Interviewer: What surface of the target does this binder cover?

Designer: A mostly helical patch on a bacterial GYD domain-containing protein, where nonpolar side chains lie among polar and charged ones. The binder is a helical minibinder of 94 residues. All structures and outcomes here come from computation, not experiment.

Interviewer: The target sequence is: MATFIMCGQYSGEAVKHISAARTDQAISLIKQFGGEVKAMYALLGETDLILILDLPGVAEAMKVSVALGQATGIAFTTSPAVSVAEFDKLMAEV

The starting binder is: DRAFRRALREGERMTRELERMVRDGDRDIDAILEWAAVAGPAGQELDVLSEQAEDPRLSRRERRRARRQYEELDRQDDRNWDANGDLLDLLSSN

The two are predicted to dock like this:
Amino acid sequence: MATFIMCGQYSGEAVKHISAARTDQAISLIKQFGGEVKAMYALLGETDLILILDLPGVAEAMKVSVALGQATGIAFTTSPAVSVAEFDKLMAEV
Amino acid sequence: DRAFRRALREGERMTRELERMVRDGDRDIDAILEWAAVAGPAGQELDVLSEQAEDPRLSRRERRRARRQYEELDRQDDRNWDANGDLLDLLSSN
């Protein structure tokens, strides 16, 4: 399992179709690719949506990113991530 | 008009296939990717129709046609999203 952060920007049509039912479907889709949603926030500012996920690997992260982006019209940027604690540990070894 | 009819036909086809999978207990996770590839273009056409429905450069007749097409495609797209949700529920069951 690895952590991924998805940052999304809504289109006009994506905003019109926001609903609890579609949010639940997105969570279920992520689970079907072996993942778990750790957090999901709507944001003020340039980024509109952030998802923090665990997924088995890069292949699953690509499939989830493409499937959700295509279906919703949300422009996602997906980044692998580690906690700051893990990052500090890694940097101590450099 | 041509993009509208294609989006409507593909949405209907995808909805029927997803409904069949649920009835038959066919646990095909790759159908989620196929669904996304149909839902995406439908959302794009809804964007186009929404803009046309409110475009002051178009005639009143043209705006009414765009509005009717938007309503029809939006209903089909909702059915397709619902059918995908039913497949996701099937995939989540033991």
């Amino acid at each position: 399992m690895a952590t991924f952060i998805m940052c999304g920007q809504y289109s006009g049509e994506a905003v019109k179709h926001i609903s609890a039912a579609r949010t639940d479907q997105a969570i279920s889709l992520i689970k079907q690719f072996g993942g778990e949603v750790k957090a999901m926030y709507a944001l003020l500012g340039e980024t509109d949506l952030i998802l923090i996920l665990d997924l088995p690997g890069v292949a699953e992260a690509m499939k989830v990113s493409v499937a959700l982006g295509q279906a919703t019209g949300i422009a996602f940027t997906t980044s692998p991530a580690v906690s700051v604690a893990e990052f500090d540990k890694l940097m101590a070894e450099v | 008009d041509r993009a509208f009819r294609r989006a409507l036909r593909e949405g209907e086809r995808m909805t029927r296939e997803l409904e069949r999978m649920v009835r038959d207990g066919d646990r095909d996770i790759d159908a989620i990717l196929e669904w996304a590839a149909v839902a995406g273009p439908a959302g794009q056409e809804l964007d186009v129709l929404s803009e046309q429905a409110e475009d002051p450069r178009l005639s009143r007749r043209e705006r009414r046609r765009a509005r009717r097409q938007y309503e029809e495609l939006d209903r089909q797209d909702d059915r397709n999203w619902d059918a995908n949700g039913d497949l996701l529920d099937l995939l989540s069951s033991n």

Does the first step, Ala39Gly + Asp82Glu in the binder, tend to improve or spoil binding?

Designer: It is predicted to spoil it badly. Ala39 in helix 2 rests against target Ala71, while Asp82 in helix 3 only grazes target Gln25. The variant has no reliable placement on the target. Glycine removes a contacting methyl group and may loosen the helix, though neither mutation is tested alone.

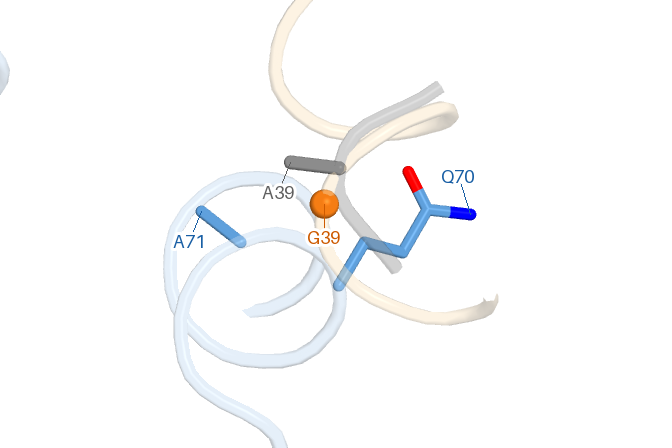
Ala39Gly near target Gln70 and Ala71, with the old side chain gray, the new one orange and target residues blue. Here and below, any dashes link polar atoms that lie close in one sampled model; the description keeps to bonds found in a majority of the models.

Interviewer: Would Leu33Glu + Ala36Gly strengthen the binder's grip?

Designer: No, the predicted grip is far weaker. In helix 2, Leu33 lies against target Phe33 and Ala36 against target Ala67. With one made charged and the other stripped of its side chain, no convincing complex emerges. Both plausibly damage nonpolar packing.

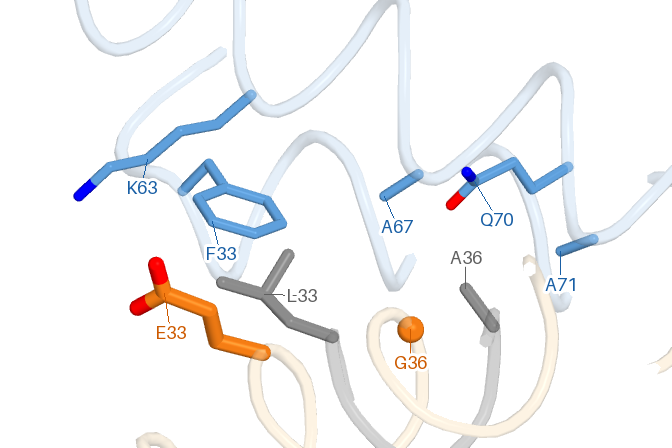
Leu33Glu + Ala36Gly with target Phe33, Lys63, Ala67, Gln70 and Ala71.

Interviewer: Is Ser92Asp worse at binding than the running best?

Designer: No, it is predicted to be about equivalent, so the starting design stays. Ser92 in helix 3 hydrogen-bonds to target Gln32, which aspartate hardly reaches. Binder Leu33 also gains a contact with target Lys63. The serine's hydrogen bond seems dispensable.

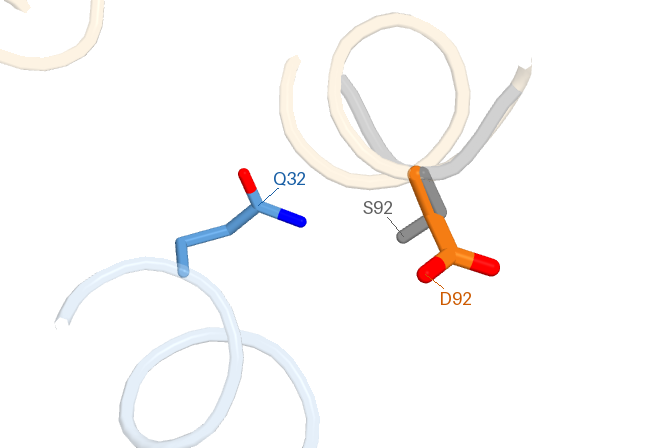
Ser92Asp beside target Gln32.

Interviewer: Does Gly43Leu + Asp78Glu help or harm binding?

Designer: It helps in the prediction and becomes the running best. Gly43 in helix 2 has no consistent contact, whereas leucine reaches target Glu13 and Thr72. Position 78 in helix 3 keeps its salt bridge to target Arg22, and binder Ile32 loses contact with target Gln32. Leucine may fill unused space and steady its helix, but the longer acid could contribute too.

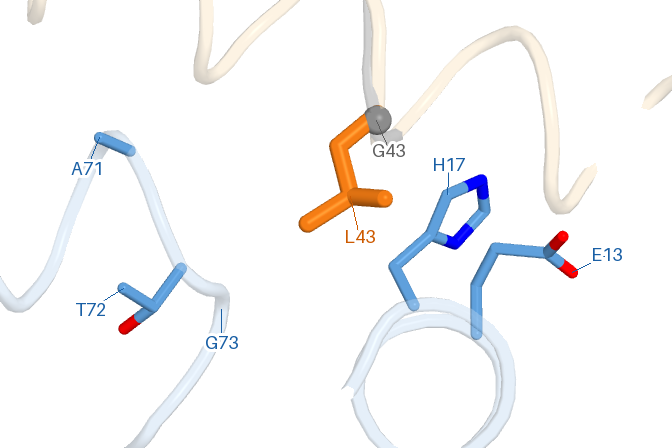
Gly43Leu among target Glu13, His17, Ala71, Thr72 and Gly73.

Interviewer: Would Glu78Gln + Ser92Tyr tighten the grip?

Designer: No, the modelled grip weakens. The salt bridge from position 78 to target Arg22 becomes a hydrogen bond. Tyrosine at 92 trades the bond to target Gln32 for packing and a hydrogen bond with target Lys31, and binder Asn84 gains a hydrogen bond to target Gln25. Losing the charge pair may outweigh those gains, although tyrosine could carry its own cost.

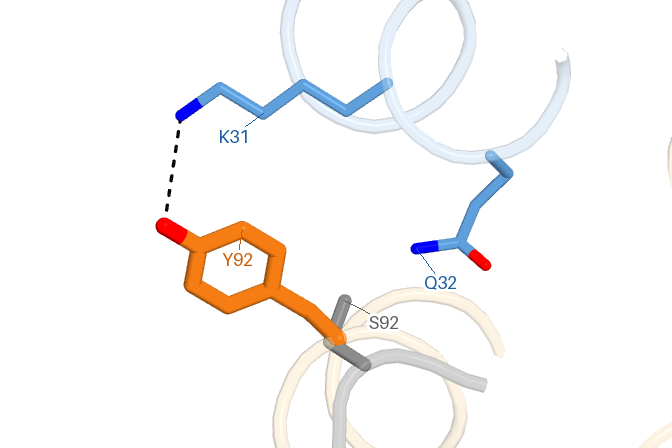
Ser92Tyr with target Lys31 and Gln32.

Interviewer: Is Asp47Tyr + Leu91Gln worse than the running best?

Designer: Yes, its predicted binding is far worse. Asp47 in helix 2 touches target Glu13 despite their like charges, and Leu91 in helix 3 leans on target Gln32. Tyrosine removes that repulsion, yet the variant cannot be placed with confidence. The ring may be too bulky, or the leucine's packing may be missed.

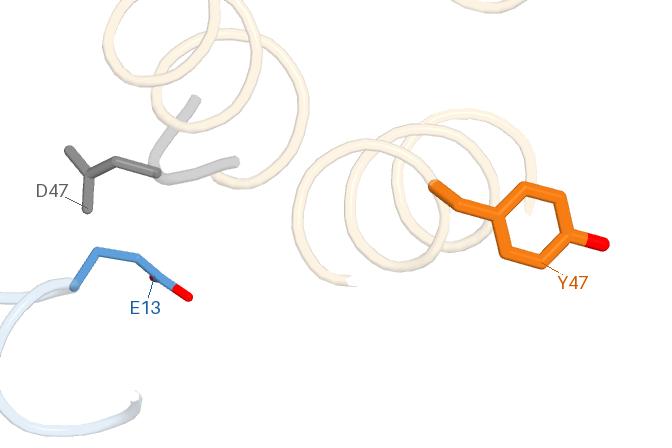
Asp47Tyr near target Glu13, with the variant laid onto the earlier design's pose.

Interviewer: Does Asp74Phe + Ser92Gly tend to improve or spoil binding?

Designer: It is expected to spoil it severely. In the running best, these helix 3 residues hydrogen-bond to target His17 and Gln32, respectively. Neither new side chain can do so, and the binding arrangement becomes uncertain. Since the serine's bond seems dispensable, I suspect the phenylalanine or glycine's flexibility.

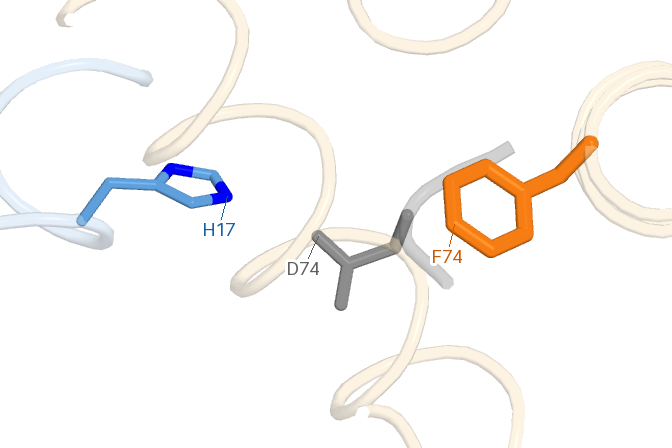
Asp74Phe near target His17, overlaid on the earlier design's pose.

Interviewer: Would Glu17Arg strengthen the hold?

Designer: No, the computed hold is much weaker, with no dependable docking. Glu17 sits in helix 1 without a lasting target contact, so the contacts don't explain this. Reversing its charge might disturb the binder itself.

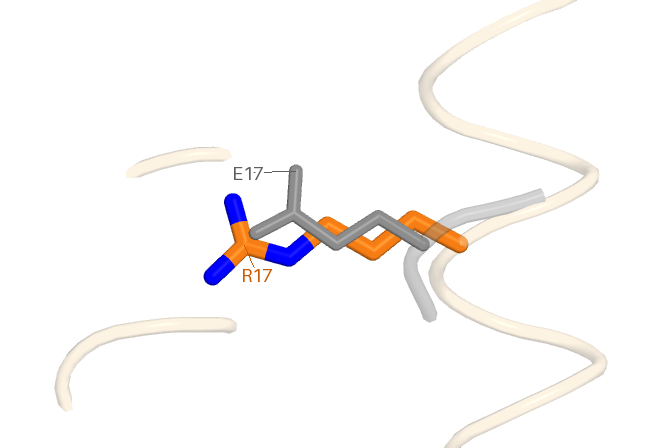
Glu17Arg, with no target residue close enough to draw.

Interviewer: Does Ile29Lys + Trp81Gln bind worse than the running best?

Designer: Yes, far worse by prediction. Ile29 in helix 2 meets target Gln32 and Phe33. Trp81 in helix 3 spreads across target Arg22, Gln25 and Ala71, and its backbone hydrogen-bonds to that glutamine. With both made polar, no trustworthy complex remains, probably because so much packing surface disappears.

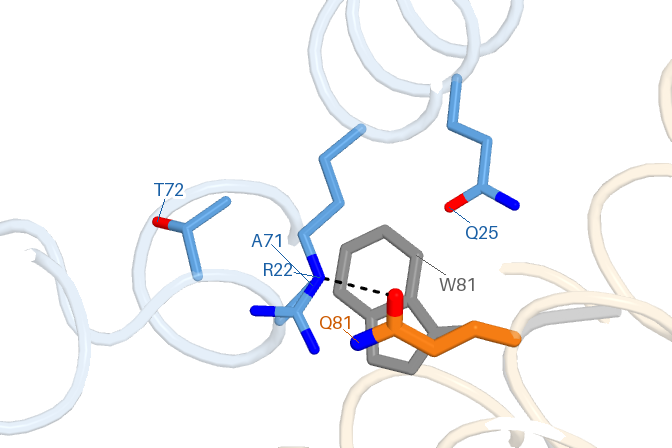
Trp81Gln with target Arg22, Gln25, Ala71 and Thr72.

Interviewer: Does Ala36Gly + Leu43Asp improve or spoil binding?

Designer: It greatly spoils predicted binding. Ala36 normally touches target Ala67, and Leu43 touches target Glu13 and Thr72, but this variant finds no clear position. Glycine removes packing, while aspartate would put an acid near the target's glutamate. Either could be responsible.

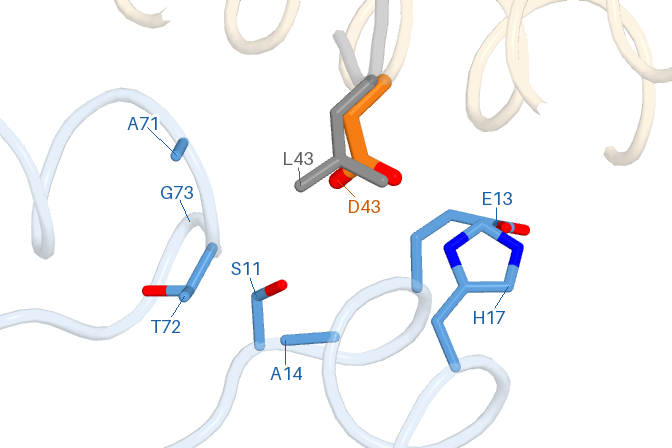
Leu43Asp amid target residues including Glu13, His17 and Thr72.

Interviewer: Would Ala37Arg + Trp81Asn give a firmer grip?

Designer: No, a far weaker one is predicted, and its geometry is unresolved. Ala37 in helix 2 just brushes target Gln70, so arginine might crowd that spot. Asparagine is probably too small to span target Arg22, Gln25 and Ala71 as tryptophan does.

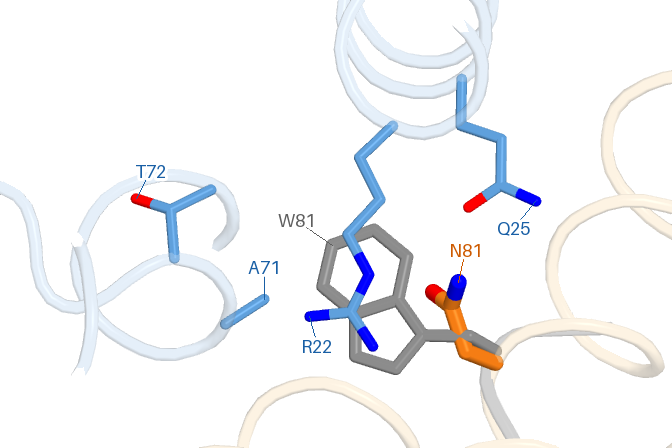
Trp81Asn with target Arg22, Gln25, Ala71 and Thr72, overlaid on the earlier design's pose.

Interviewer: Is Leu88Ala worse than the running best?

Designer: Yes, modelled binding is much worse. Leu88 in helix 3 nestles among target Gln25, Ser28, Leu29 and Gln32. Shortening it is enough to leave no reliable complex, which suggests that it anchors this end of the interface.

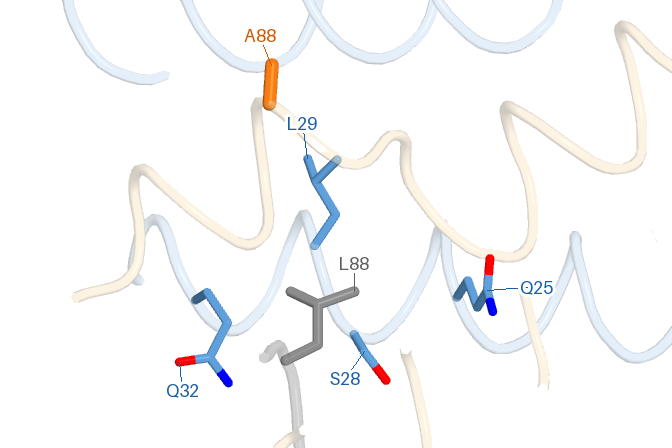
Leu88Ala with target Gln25, Ser28, Leu29 and Gln32, overlaid on the earlier design's pose.

Interviewer: Does Trp81Phe tend to help or harm binding?

Designer: It is predicted to harm it greatly. The tryptophan's fit against target Arg22, Gln25 and Ala71 gives way to an uncertain placement. An aromatic ring alone is apparently insufficient. The hydrogen bond here uses the binder's backbone, so the size and shape of the double ring are likelier to matter.

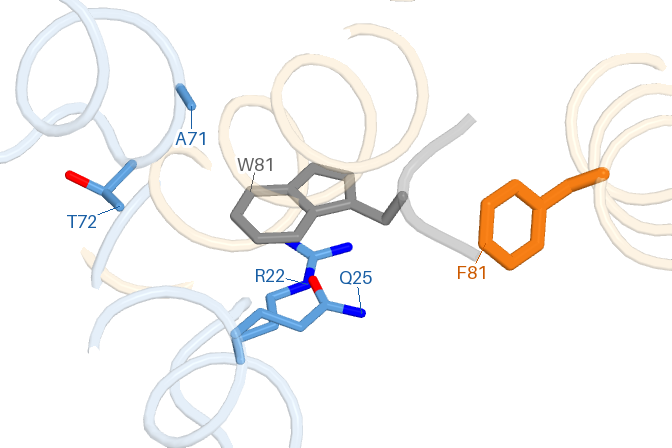
Trp81Phe with target Arg22, Gln25, Ala71 and Thr72, overlaid on the earlier design's pose.

Interviewer: Would Leu43Tyr + Leu91Gln strengthen binding?

Designer: No, predicted binding falls sharply. Leu43 fits against target Glu13 and Thr72, and Leu91 against target Gln32, while the variant has no credible fit. Tyrosine may be oversized. Leu91Gln now appears in two poor variants, but always with another mutation, so its share is unknown.

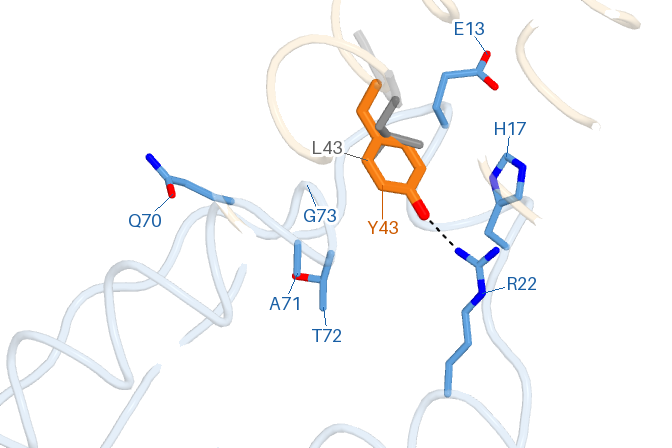
Leu43Tyr amid target residues including Glu13, His17, Arg22 and Thr72.

Interviewer: Is Asp47Glu + Gln69Glu a poorer binder than the running best?

Designer: Yes, far poorer as computed, with no well-defined complex. Asp47 already lies near target Glu13, and a longer acid might sharpen the repulsion. Gln69 in helix 3 has no stable target contact, but its replacement adds negative charge and may also matter.

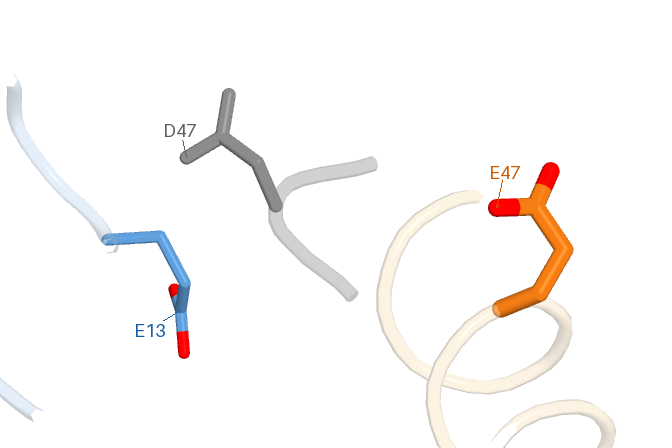
Asp47Glu near target Glu13, overlaid on the earlier design's pose.

Interviewer: Does Ser50Thr improve or spoil binding?

Designer: It spoils it heavily in the prediction. Ser50 in helix 2 hydrogen-bonds to target Lys16. Threonine keeps a hydroxyl, yet the binder no longer docks convincingly. Its branched side chain may crowd the site or suit the helix less well.

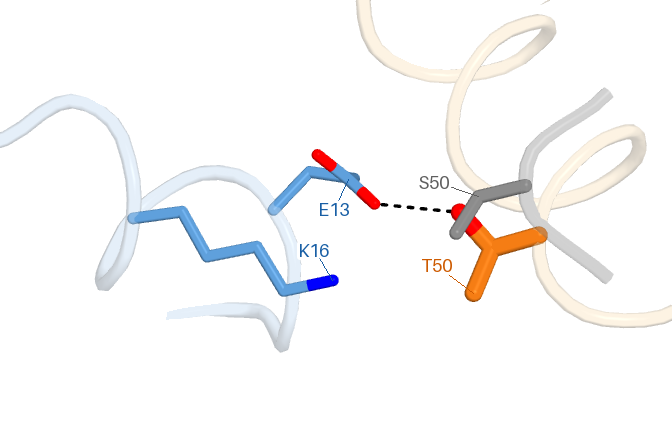
Ser50Thr with target Glu13 and Lys16.

Interviewer: Would Arg6Ala + Glu71Asp strengthen the grip?

Designer: Yes, the predicted grip strengthens, and both mutations join the running best. Neither position 6 in helix 1 nor 71 in helix 3 consistently touches the target, before or after. Elsewhere, binder Ile32 regains target Gln32, binder Trp81 reaches target Thr72, and binder Asn84 hydrogen-bonds to target Gln25. The effect looks indirect and cannot be assigned to either mutation.

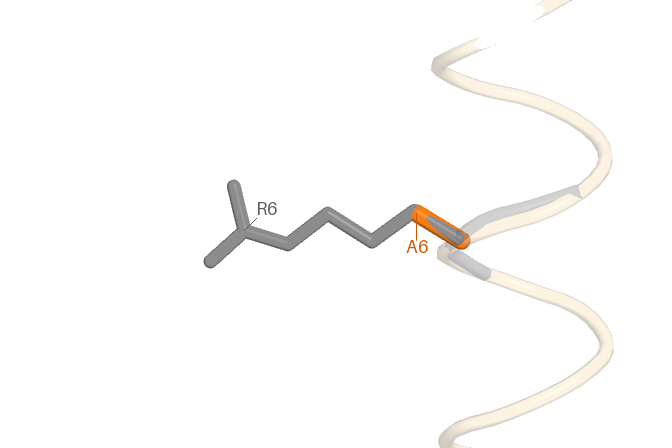
Arg6Ala, with no target residue close enough to draw.

Interviewer: Is Ala42Met worse than the running best?

Designer: No, it is predicted to bind better and is carried forward. Neither side chain at this helix 2 position keeps contact with the target. Binder Ile32 gains target Phe33, and binder Leu88 picks up target Gln32. Meanwhile, binder Leu43 and Asp47 stop pressing against target Glu13, and binder Asp74 loses its bond to target His17. Methionine may adjust how the helices sit, but these mixed changes give no clear explanation.

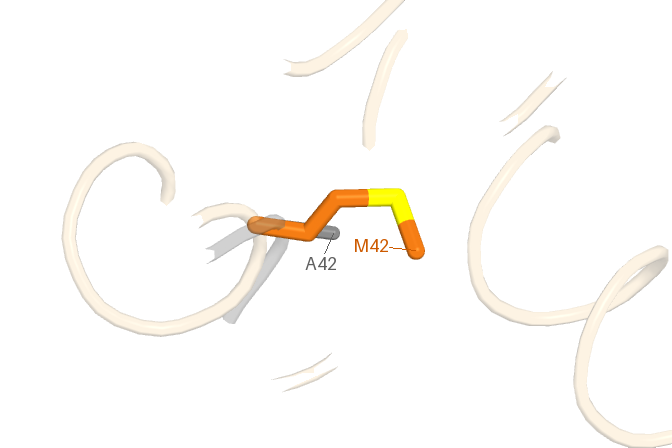
Ala42Met, with no target residue close enough to draw.

Interviewer: Does Ala36Ser + Asn84Lys tend to improve or spoil binding?

Designer: It is predicted to spoil it badly. Serine keeps the contact with target Ala67 and adds a hydrogen bond to target Gln70, while lysine in helix 3 still bonds to target Gln25. Binder Leu43 regains target Glu13, but binder Ile32 loses target Gln32 and Phe33. An extra hydrogen bond may not repay lost packing, and lysine's charge could also be unwelcome.

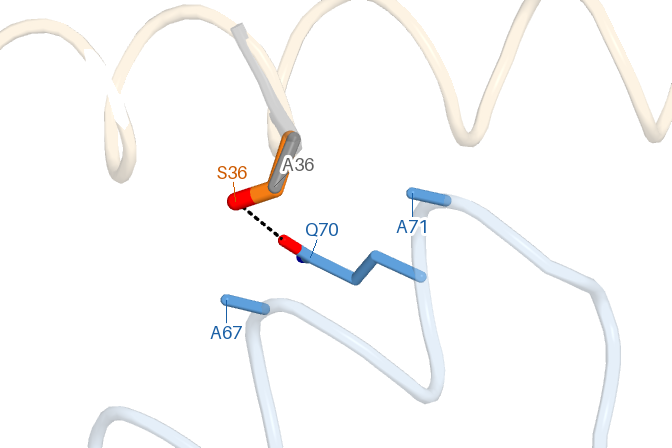
Ala36Ser with target Ala67, Gln70 and Ala71.

Interviewer: Which design is best overall?

Designer: The one carrying Arg6Ala + Ala42Met + Gly43Leu + Glu71Asp + Asp78Glu. It is predicted to bind far better than the start, with a confidently modelled interface.

Its sequence is: DRAFRAALREGERMTRELERMVRDGDRDIDAILEWAAVAGPMLQELDVLSEQAEDPRLSRRERRRARRQYDELDRQDERNWDANGDLLDLLSSN

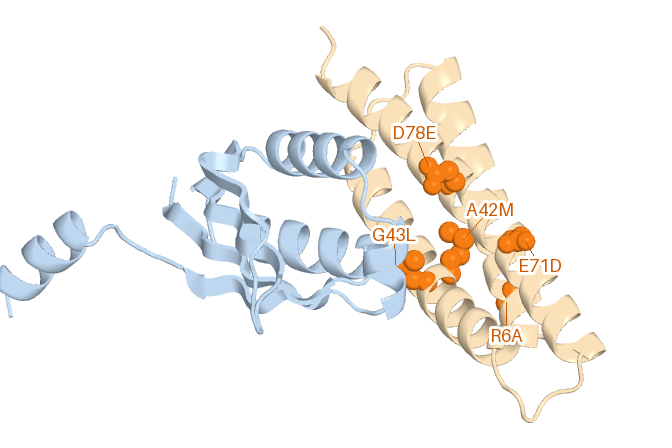
The whole final complex, with the target pale blue, the binder pale orange and side chains that differ from the start as orange spheres.

Interviewer: What does this target want from a binder?

Designer: The predictions favor a nonpolar face on helix 2. Binder Ile29, Ile32 and Leu33 gather around target Phe33, binder Trp35, Ala36 and Ala39 cover target Ala67 and Ala71, and a leucine at 43 meets target Thr72. On helix 3, single mutations support a full tryptophan at 81 and leucine's bulk at 88.

Among polar contacts, they favor a small serine at 50 for target Lys16. The best design also has acids at 77 and 78 for target Arg22, asparagine at 84 for target Gln25, and tyrosine at 70 for target Glu13.

They disfavor shrinking the anchors at 81 and 88 or branching position 50. Putting glycine or polar groups into the nonpolar face, or bringing more acid toward target Glu13, also looks risky, though that evidence comes from paired mutations. Positions outside the interface deserve care too, since methionine at 42 improves predicted binding while arginine at 17 sharply weakens it.